Engineer: The target is carboxymuconolactone decarboxylase from Rhodococcus, and the site spans helices and neighbouring loops. The binder is a nanobody, numbered sequentially along its chain.

Target: MLRLDLPDTDNLAAAAGALSPRIWDDLVAFNGAARTHARLSGREFEAARYRIALINDCNLCQSRRGAPGEEEGGAGIPESFYEAVTTWREDQSPFSERESLAIEFAERFALDHIALHDDEVFWDRLHASFSDPELVDLGLVIAGFIGGGRFHRVFGTDSVCMVDLSARNA

Starting nanobody: QVQLQESGGGLVQPGGSLRLSCAASGSSLTDYLPGWYRQPPGKQREWVATILDNGTAYYADSVKGRFAISRDNAKNTVYLQMNDLKPEDTAVYYCNAKDFFESSWGQGTQVTVSS

In silico complex, binder last:
Amino acid sequence: MLRLDLPDTDNLAAAAGALSPRIWDDLVAFNGAARTHARLSGREFEAARYRIALINDCNLCQSRRGAPGEEEGGAGIPESFYEAVTTWREDQSPFSERESLAIEFAERFALDHIALHDDEVFWDRLHASFSDPELVDLGLVIAGFIGGGRFHRVFGTDSVCMVDLSARNA
Amino acid sequence: QVQLQESGGGLVQPGGSLRLSCAASGSSLTDYLPGWYRQPPGKQREWVATILDNGTAYYADSVKGRFAISRDNAKNTVYLQMNDLKPEDTAVYYCNAKDFFESSWGQGTQVTVSS
Repeated sequence: MLRLDLPDTDNLAAAAGALSPRIWDDLVAFNGAARTHARLSGREFEAARYRIALINDCNLCQSRRGAPGEEEGGAGIPESFYEAVTTWREDQSPFSERESLAIEFAERFALDHIALHDDEVFWDRLHASFSDPELVDLGLVIAGFIGGGRFHRVFGTDSVCMVDLSARNA
Repeated sequence: QVQLQESGGGLVQPGGSLRLSCAASGSSLTDYLPGWYRQPPGKQREWVATILDNGTAYYADSVKGRFAISRDNAKNTVYLQMNDLKPEDTAVYYCNAKDFFESSWGQGTQVTVSS
């Protein structure tokens, strides 16, 4: 249910942004900086992003594609990857260690940050795979995914036309 | 990624008019939130106007009633009609198109309002 008085438009997210353009500008600039500068592979970035999109129950966020560094016109990350992120707790075999850690860190950051801070074994695994600068990058991009996606879910601006996303991998 | 090219800036006397154009290429503007921004001398860039895909427009208070943003989707172009120009409207005007993830900026066009 939409919680804002917005005009009839196919792009509710943009309409909401137009009501607070200065803050929206800085949010978009932050997202651009995150995509450009985060020291993560495209798969690592998208694994964390998509896991947060699922947690936020944000349809707009779940529909987004295009990993950082993906070549224009290239095949991109296949839909089977996004399907695998959905079930990562049951089957982690499709993911590298860094990808699996990015997904788990994102989920626990969003859902259980107090216990995450105190989990010595998990932090040991993180530091074995990521440098401190990489962990700061990962934490900052996750914070952005949580805030932005949750905004759209809370205000009801996450509505999109339902499309068969599996067809993109055929 | 969308590429943006502004045109139509220049020198004009107070009370005059100018029409800025922003031609987009590489992608359709309907996938973005297009708008105009300006950077006055010695100041930070500020928002001027935004237009939705259905033509609904929003304006900064300082330009309401004087400026009109419009779009021509067939030409993939956004316009800014600036009327009753004042010296404080002097700035570099930038076209912008953004989505949730990133934005694209044009190179800017100078508008100078001086007697």

Analyst: All structures and outcomes here are model predictions, not experimental measurements. Initially, the binder's CDR2 lies along target Pro7 to Leu19, its framework Tyr37 hydrogen-bonds to target Asp25, and its CDR3 reaches target Asn31 and Arg64.

Engineer: Each round builds on the best design so far, the reference. What does L33F/Y58W/F101T do?

Analyst: Predicted affinity decreases. In the reference, binder Leu33 in CDR1 meets target Ala14, Tyr58 in CDR2 meets target Ala18 and Leu19, and Phe101 in CDR3 meets target Arg64. The variant has no reliable pose, so its contacts are unknown.

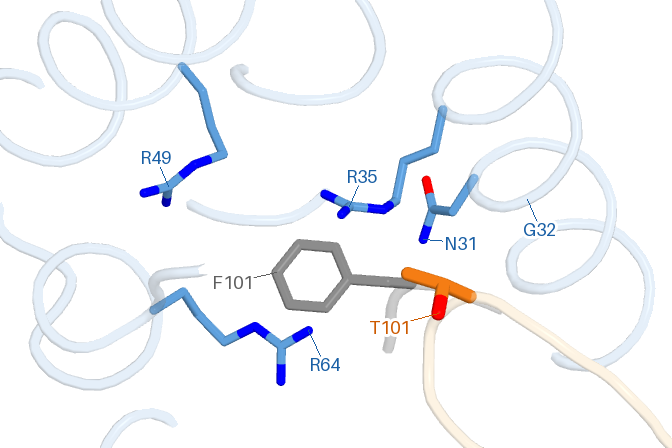
F101T near target Asn31, Gly32 and Arg64, with the old side chain gray, the new one orange and target residues blue. Here and below, any dashes link polar atoms that lie close in one sampled model; a bond that most other predictions lack is treated as absent in the text.

Engineer: And L33G/F101W?

Analyst: It outperforms in silico and becomes the reference. Binder Gly33 only grazes target Asn11 and Ala14. Binder Trp101 loses a backbone hydrogen bond to target Gly32 but keeps Arg64 and adds Asn31 and Phe145. Its larger ring may fill that space better, though either change could be responsible.

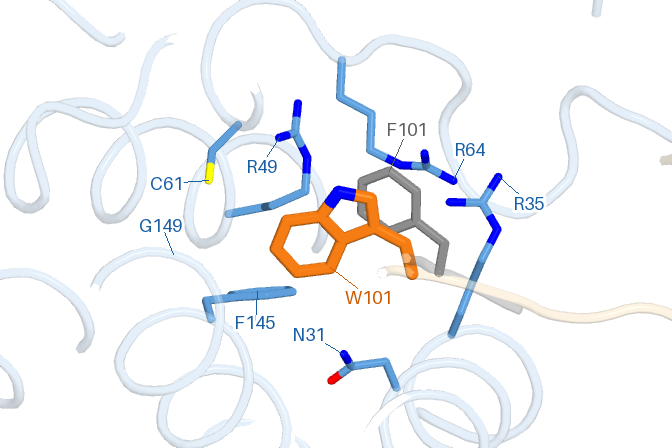
F101W among target Asn31, Arg64 and Phe145.

Engineer: What about Y58N/D99K/S103T?

Analyst: It is expected to be a much weaker binder, and cannot be placed confidently. Binder Tyr58 rests on target Ala18 in the reference, while Ser103 brushes target Val28. Binder Asp99 forms a salt bridge with target Arg64, so lysine plausibly turns attraction into repulsion.

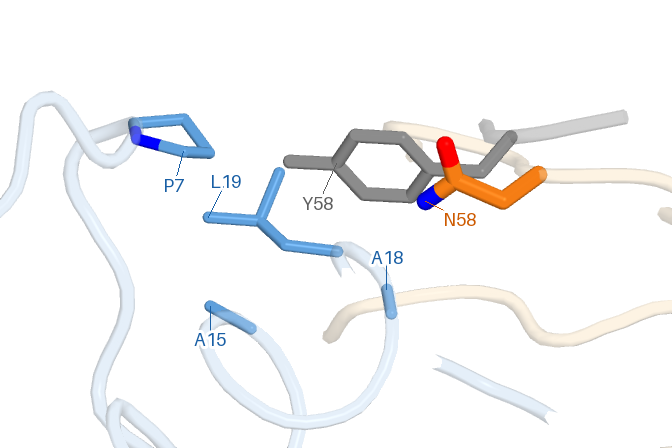
Y58N beside target Pro7, Ala15 and Ala18.

Engineer: How does D53L/F100A fare?

Analyst: Predicted affinity decreases sharply, leaving no dependable pose. Leucine cannot reproduce binder Asp53's hydrogen bonds from CDR2 to target Thr9 and the Asp10 backbone. Alanine removes the binder's Phe100 ring from target Gly148 and His152. Either loss could matter.

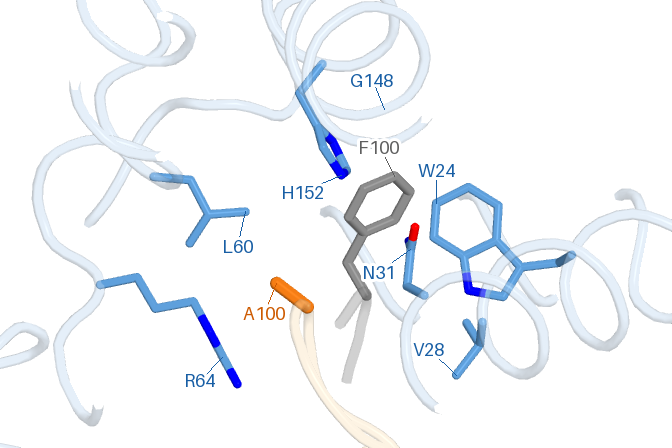
F100A, overlaid on the earlier design's pose, near target Asn31, Gly148 and His152.

Engineer: And Y32P/Y58M/K98D?

Analyst: It underperforms badly in silico, with its placement unresolved. Binder Tyr32 only skims target Asn11, and Tyr58 contacts target Ala18. Binder Lys98 pairs with target Asp25 and lies against Val28, so aspartate would probably bring two negative charges together.

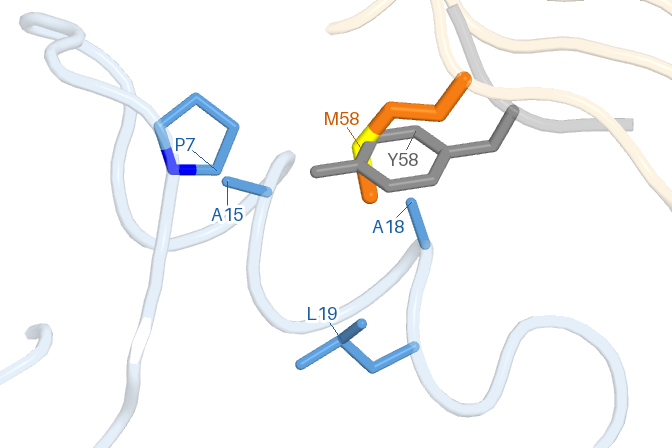
Y58M near target Ala15, Ala18 and Leu19.

Engineer: What comes of D53L/T56S/D99G?

Analyst: These changes are expected to hurt greatly. They remove the binder groups that hydrogen-bond to target Thr9 and pair with target Arg64, and trim binder Thr56, which sits against target Pro7. Without a trustworthy pose, those losses are only candidate explanations.

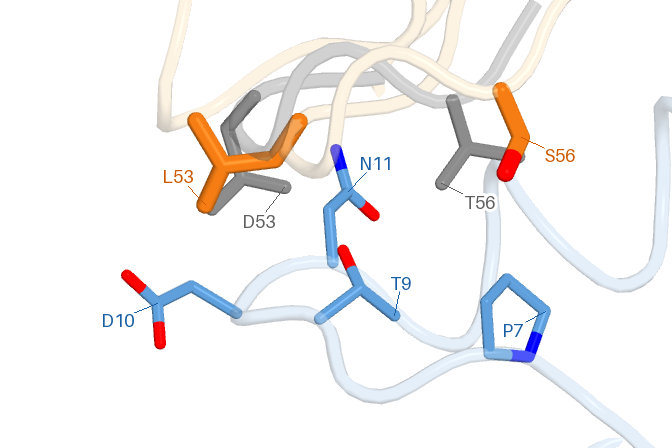
D53L/T56S beside target Pro7, Thr9 and Asp10.

Engineer: How about L52F/W101Q/S103T?

Analyst: It is predicted to bind far more weakly, and its contacts are uncertain. Binder Leu52 fits against target Ala14 and Ala15, where phenylalanine might crowd. Glutamine gives up the broad ring facing target Asn31, Arg64 and Phe145, while binder Ser103 has little contact to lose.

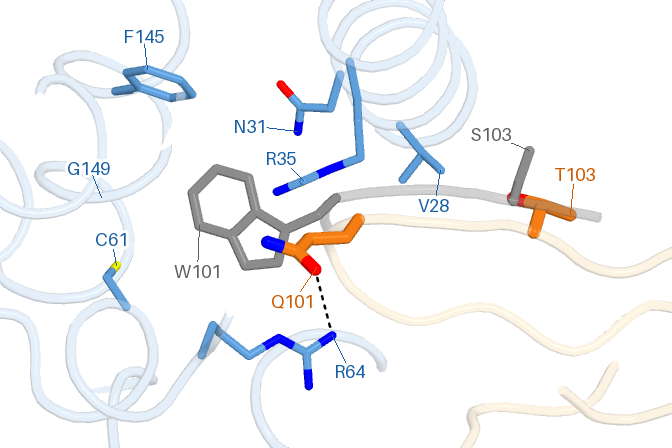
W101Q/S103T near target Val28, Asn31, Arg64 and Phe145.

Engineer: And Y32N/D53Q?

Analyst: Predicted affinity decreases steeply, with no settled pose. Binder Tyr32 hardly engages target Asn11. Glutamine removes binder Asp53's charge from beside target Asp10, but its extra length may disrupt the hydrogen bonds to that loop.

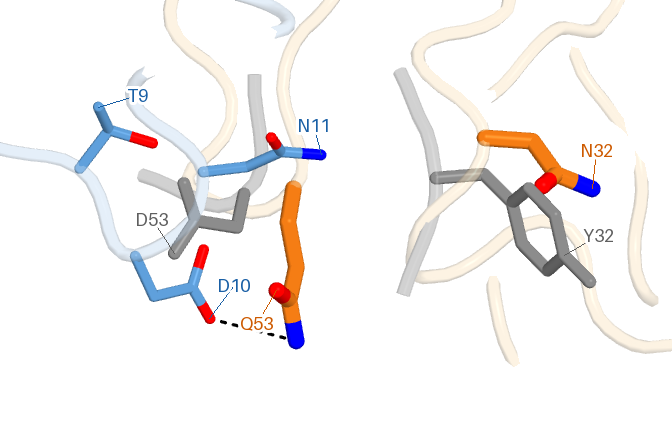
Y32N/D53Q beside target Thr9, Asp10 and Asn11.

Engineer: What does N54D/Y58L/E102G do?

Analyst: Predicted affinity increases greatly, making this the reference. Binder residue 54 trades a hydrogen bond to the target's Asp8 backbone for bonds to Thr9 and the Asp10 backbone, despite the nearby like charge. Binder Leu58 covers target Pro7 and Ala15 as well as Ala18, a nonpolar patch that plausibly suits it. Binder Gly102 just brushes target Val28, giving up glutamate's salt bridges to target Arg35 and Arg64 but also its proximity to negative Glu71.

The pose also shifts: binder Leu52 leaves target Ala14 and Ala15, binder Asp53 releases target Thr9, and framework Trp47 gains target Ala18. No single change can take the credit.

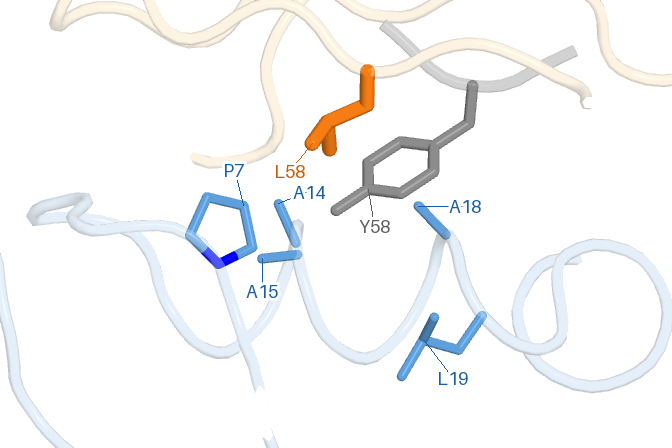
Y58L among target Pro7, Ala15 and Ala18.

Engineer: From there, what about L52F/D54R/W101Y?

Analyst: It is expected to be a far weaker binder, with no reliable placement. Binder Leu52 and Asp54 both meet target Thr9 in the reference, and arginine probably cannot copy aspartate's short hydrogen-bonding reach. Tyrosine offers less surface than binder Trp101 spreads across target Asn31, Arg35, Phe45 and Gly66.

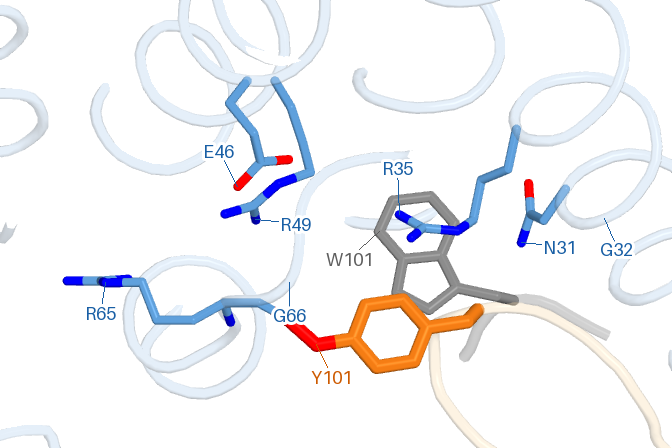
W101Y near target Asn31, Arg35 and Gly66.

Engineer: And L58M/F100M/W101Y?

Analyst: It underperforms heavily in silico. Flexible methionines replace the binder's leucine on the nonpolar patch and its Phe100 ring, now against target Asn31, Arg64 and Phe145, while binder residue 101 shrinks. No clear pose emerges, but shape may matter beyond hydrophobicity.

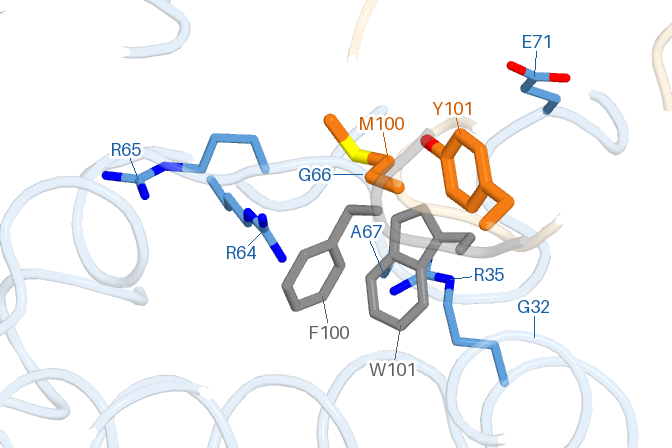
F100M/W101Y near target Arg35, Arg64 and Gly66.

Engineer: How does L52A/K98H/F100Y compare?

Analyst: It is predicted to bind much more weakly, and its contacts are unresolved. Alanine shortens the binder's reach toward target Thr9, mostly neutral histidine probably forfeits the salt bridge to target Asp25, and tyrosine adds a hydroxyl to the ring facing target Phe145.

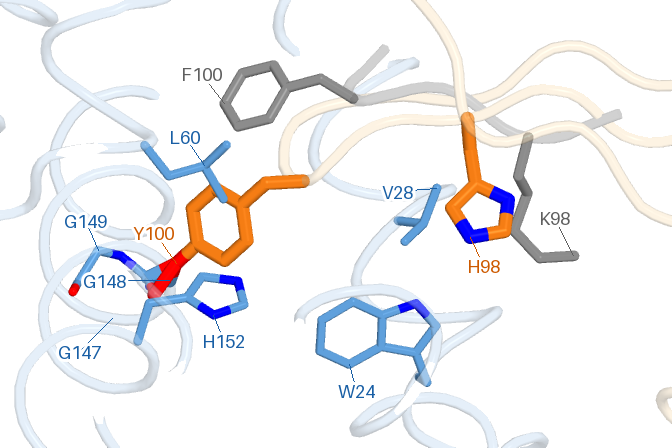
K98H/F100Y near target Trp24, Val28 and His152.

Engineer: What about Y32S/W101D/G102I?

Analyst: Predicted affinity decreases greatly, without a convincing pose. Binder Tyr32 and Gly102 make only glancing contacts in the reference. Aspartate likely sacrifices tryptophan's packing against target Asn31, Arg35 and Phe45, and isoleucine may crowd target Val28 or restrict CDR3.

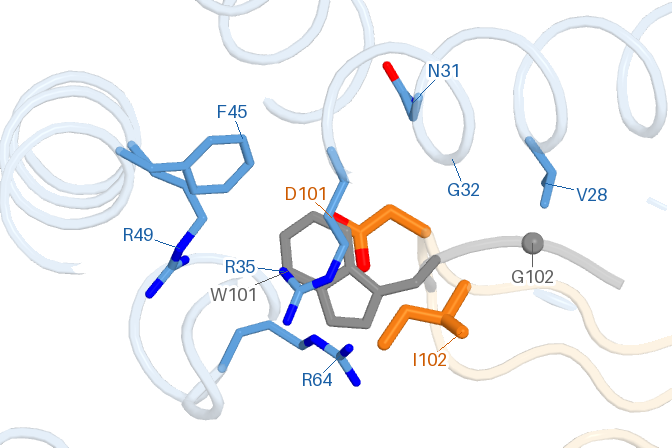
W101D/G102I near target Val28, Arg35 and Phe45.

Engineer: And L58A/G102D?

Analyst: The pair is expected to hurt severely. Alanine may be too short to cover target Pro7, Ala15 and Ala18, and aspartate could put a charge beside nonpolar target Val28. The pose is too uncertain to confirm either idea.

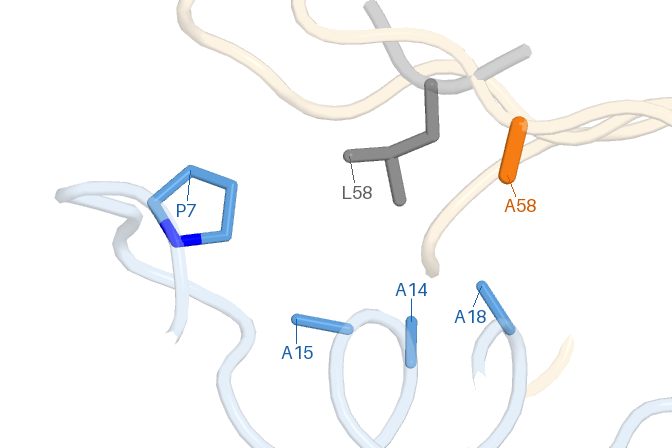
L58A beside target Pro7, Ala15 and Ala18.

Engineer: What does G33D/D53S/D99Y do?

Analyst: It is predicted to bind more tightly and becomes the reference. Binder Asp33 hydrogen-bonds to target Asn11, where glycine has no lasting contact. Binder Tyr99 lies against target Ala67 and Pro68, whereas aspartate only grazes Val28; aromatic rings often sit well on proline. Binder residue 53 makes no stable contact either way, and Trp101 exchanges packing on target Gly66 for a hydrogen bond to the Arg65 backbone. Any of the new contacts may contribute.

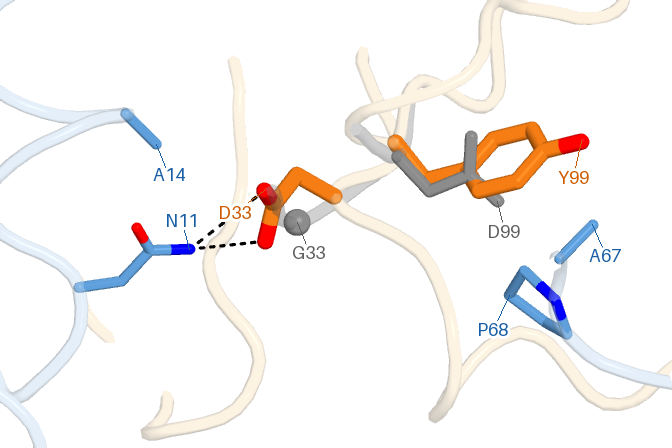
G33D/D99Y near target Asn11, Ala67 and Pro68.

Engineer: And F100D/W101Y?

Analyst: It underperforms in silico. Binder Asp100 gains a salt bridge with target Arg64 but loses Asn31 and Phe145. Binder Tyr101 hydrogen-bonds to target Arg35 and, backbone to backbone, Gly32, but loses Phe45, Arg49, Phe145 and the Arg65 bond. The new polar contacts apparently do not repay the lost packing.

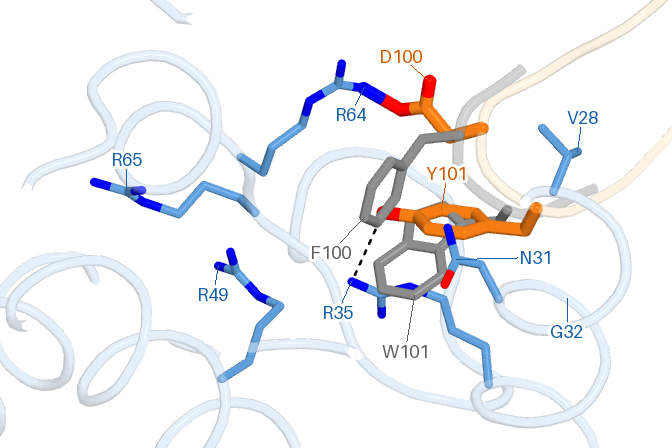
F100D/W101Y near target Asn31, Arg35 and Arg64.

Engineer: Which design is best overall?

Analyst: The one from round fifteen, expected to be a much stronger binder than the start, with a confidently modelled interface. It carries L33D/D53S/N54D/Y58L/D99Y/F101W/E102G.

Final nanobody: QVQLQESGGGLVQPGGSLRLSCAASGSSLTDYDPGWYRQPPGKQREWVATILSDGTALYADSVKGRFAISRDNAKNTVYLQMNDLKPEDTAVYYCNAKYFWGSSWGQGTQVTVSS

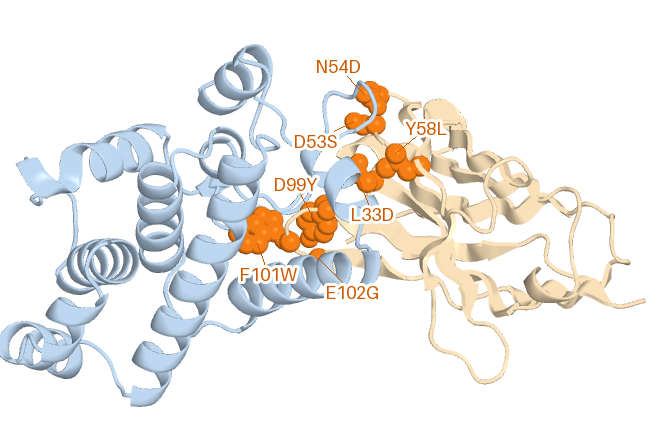
The whole final complex, with the target pale blue, the binder pale orange and side chains that differ from the start as orange spheres.

Engineer: What does this target want from a binder?

Analyst: The predictions favor an aromatic CDR3: Tyr99 against target Ala67 and Pro68, Phe100 against target Asn31, Arg64 and Phe145, and Trp101 reaching target Arg35, Phe45 and Arg49. They favor positive Lys98 and hydrogen-bonding Tyr37 facing target Asp25, short hydrogen-bond acceptors at binder positions 33 and 54 for the target's Thr9 to Asn11 loop, and nonpolar Leu58 and Trp47 over target Ala18, with glycine at binder position 102.

They disfavor designs that shrink the binder's rings at 100 and 101, remove its positive charge at 98, or replace Leu58 with alanine or methionine. Every round combines changes, so each single-position preference remains an inference.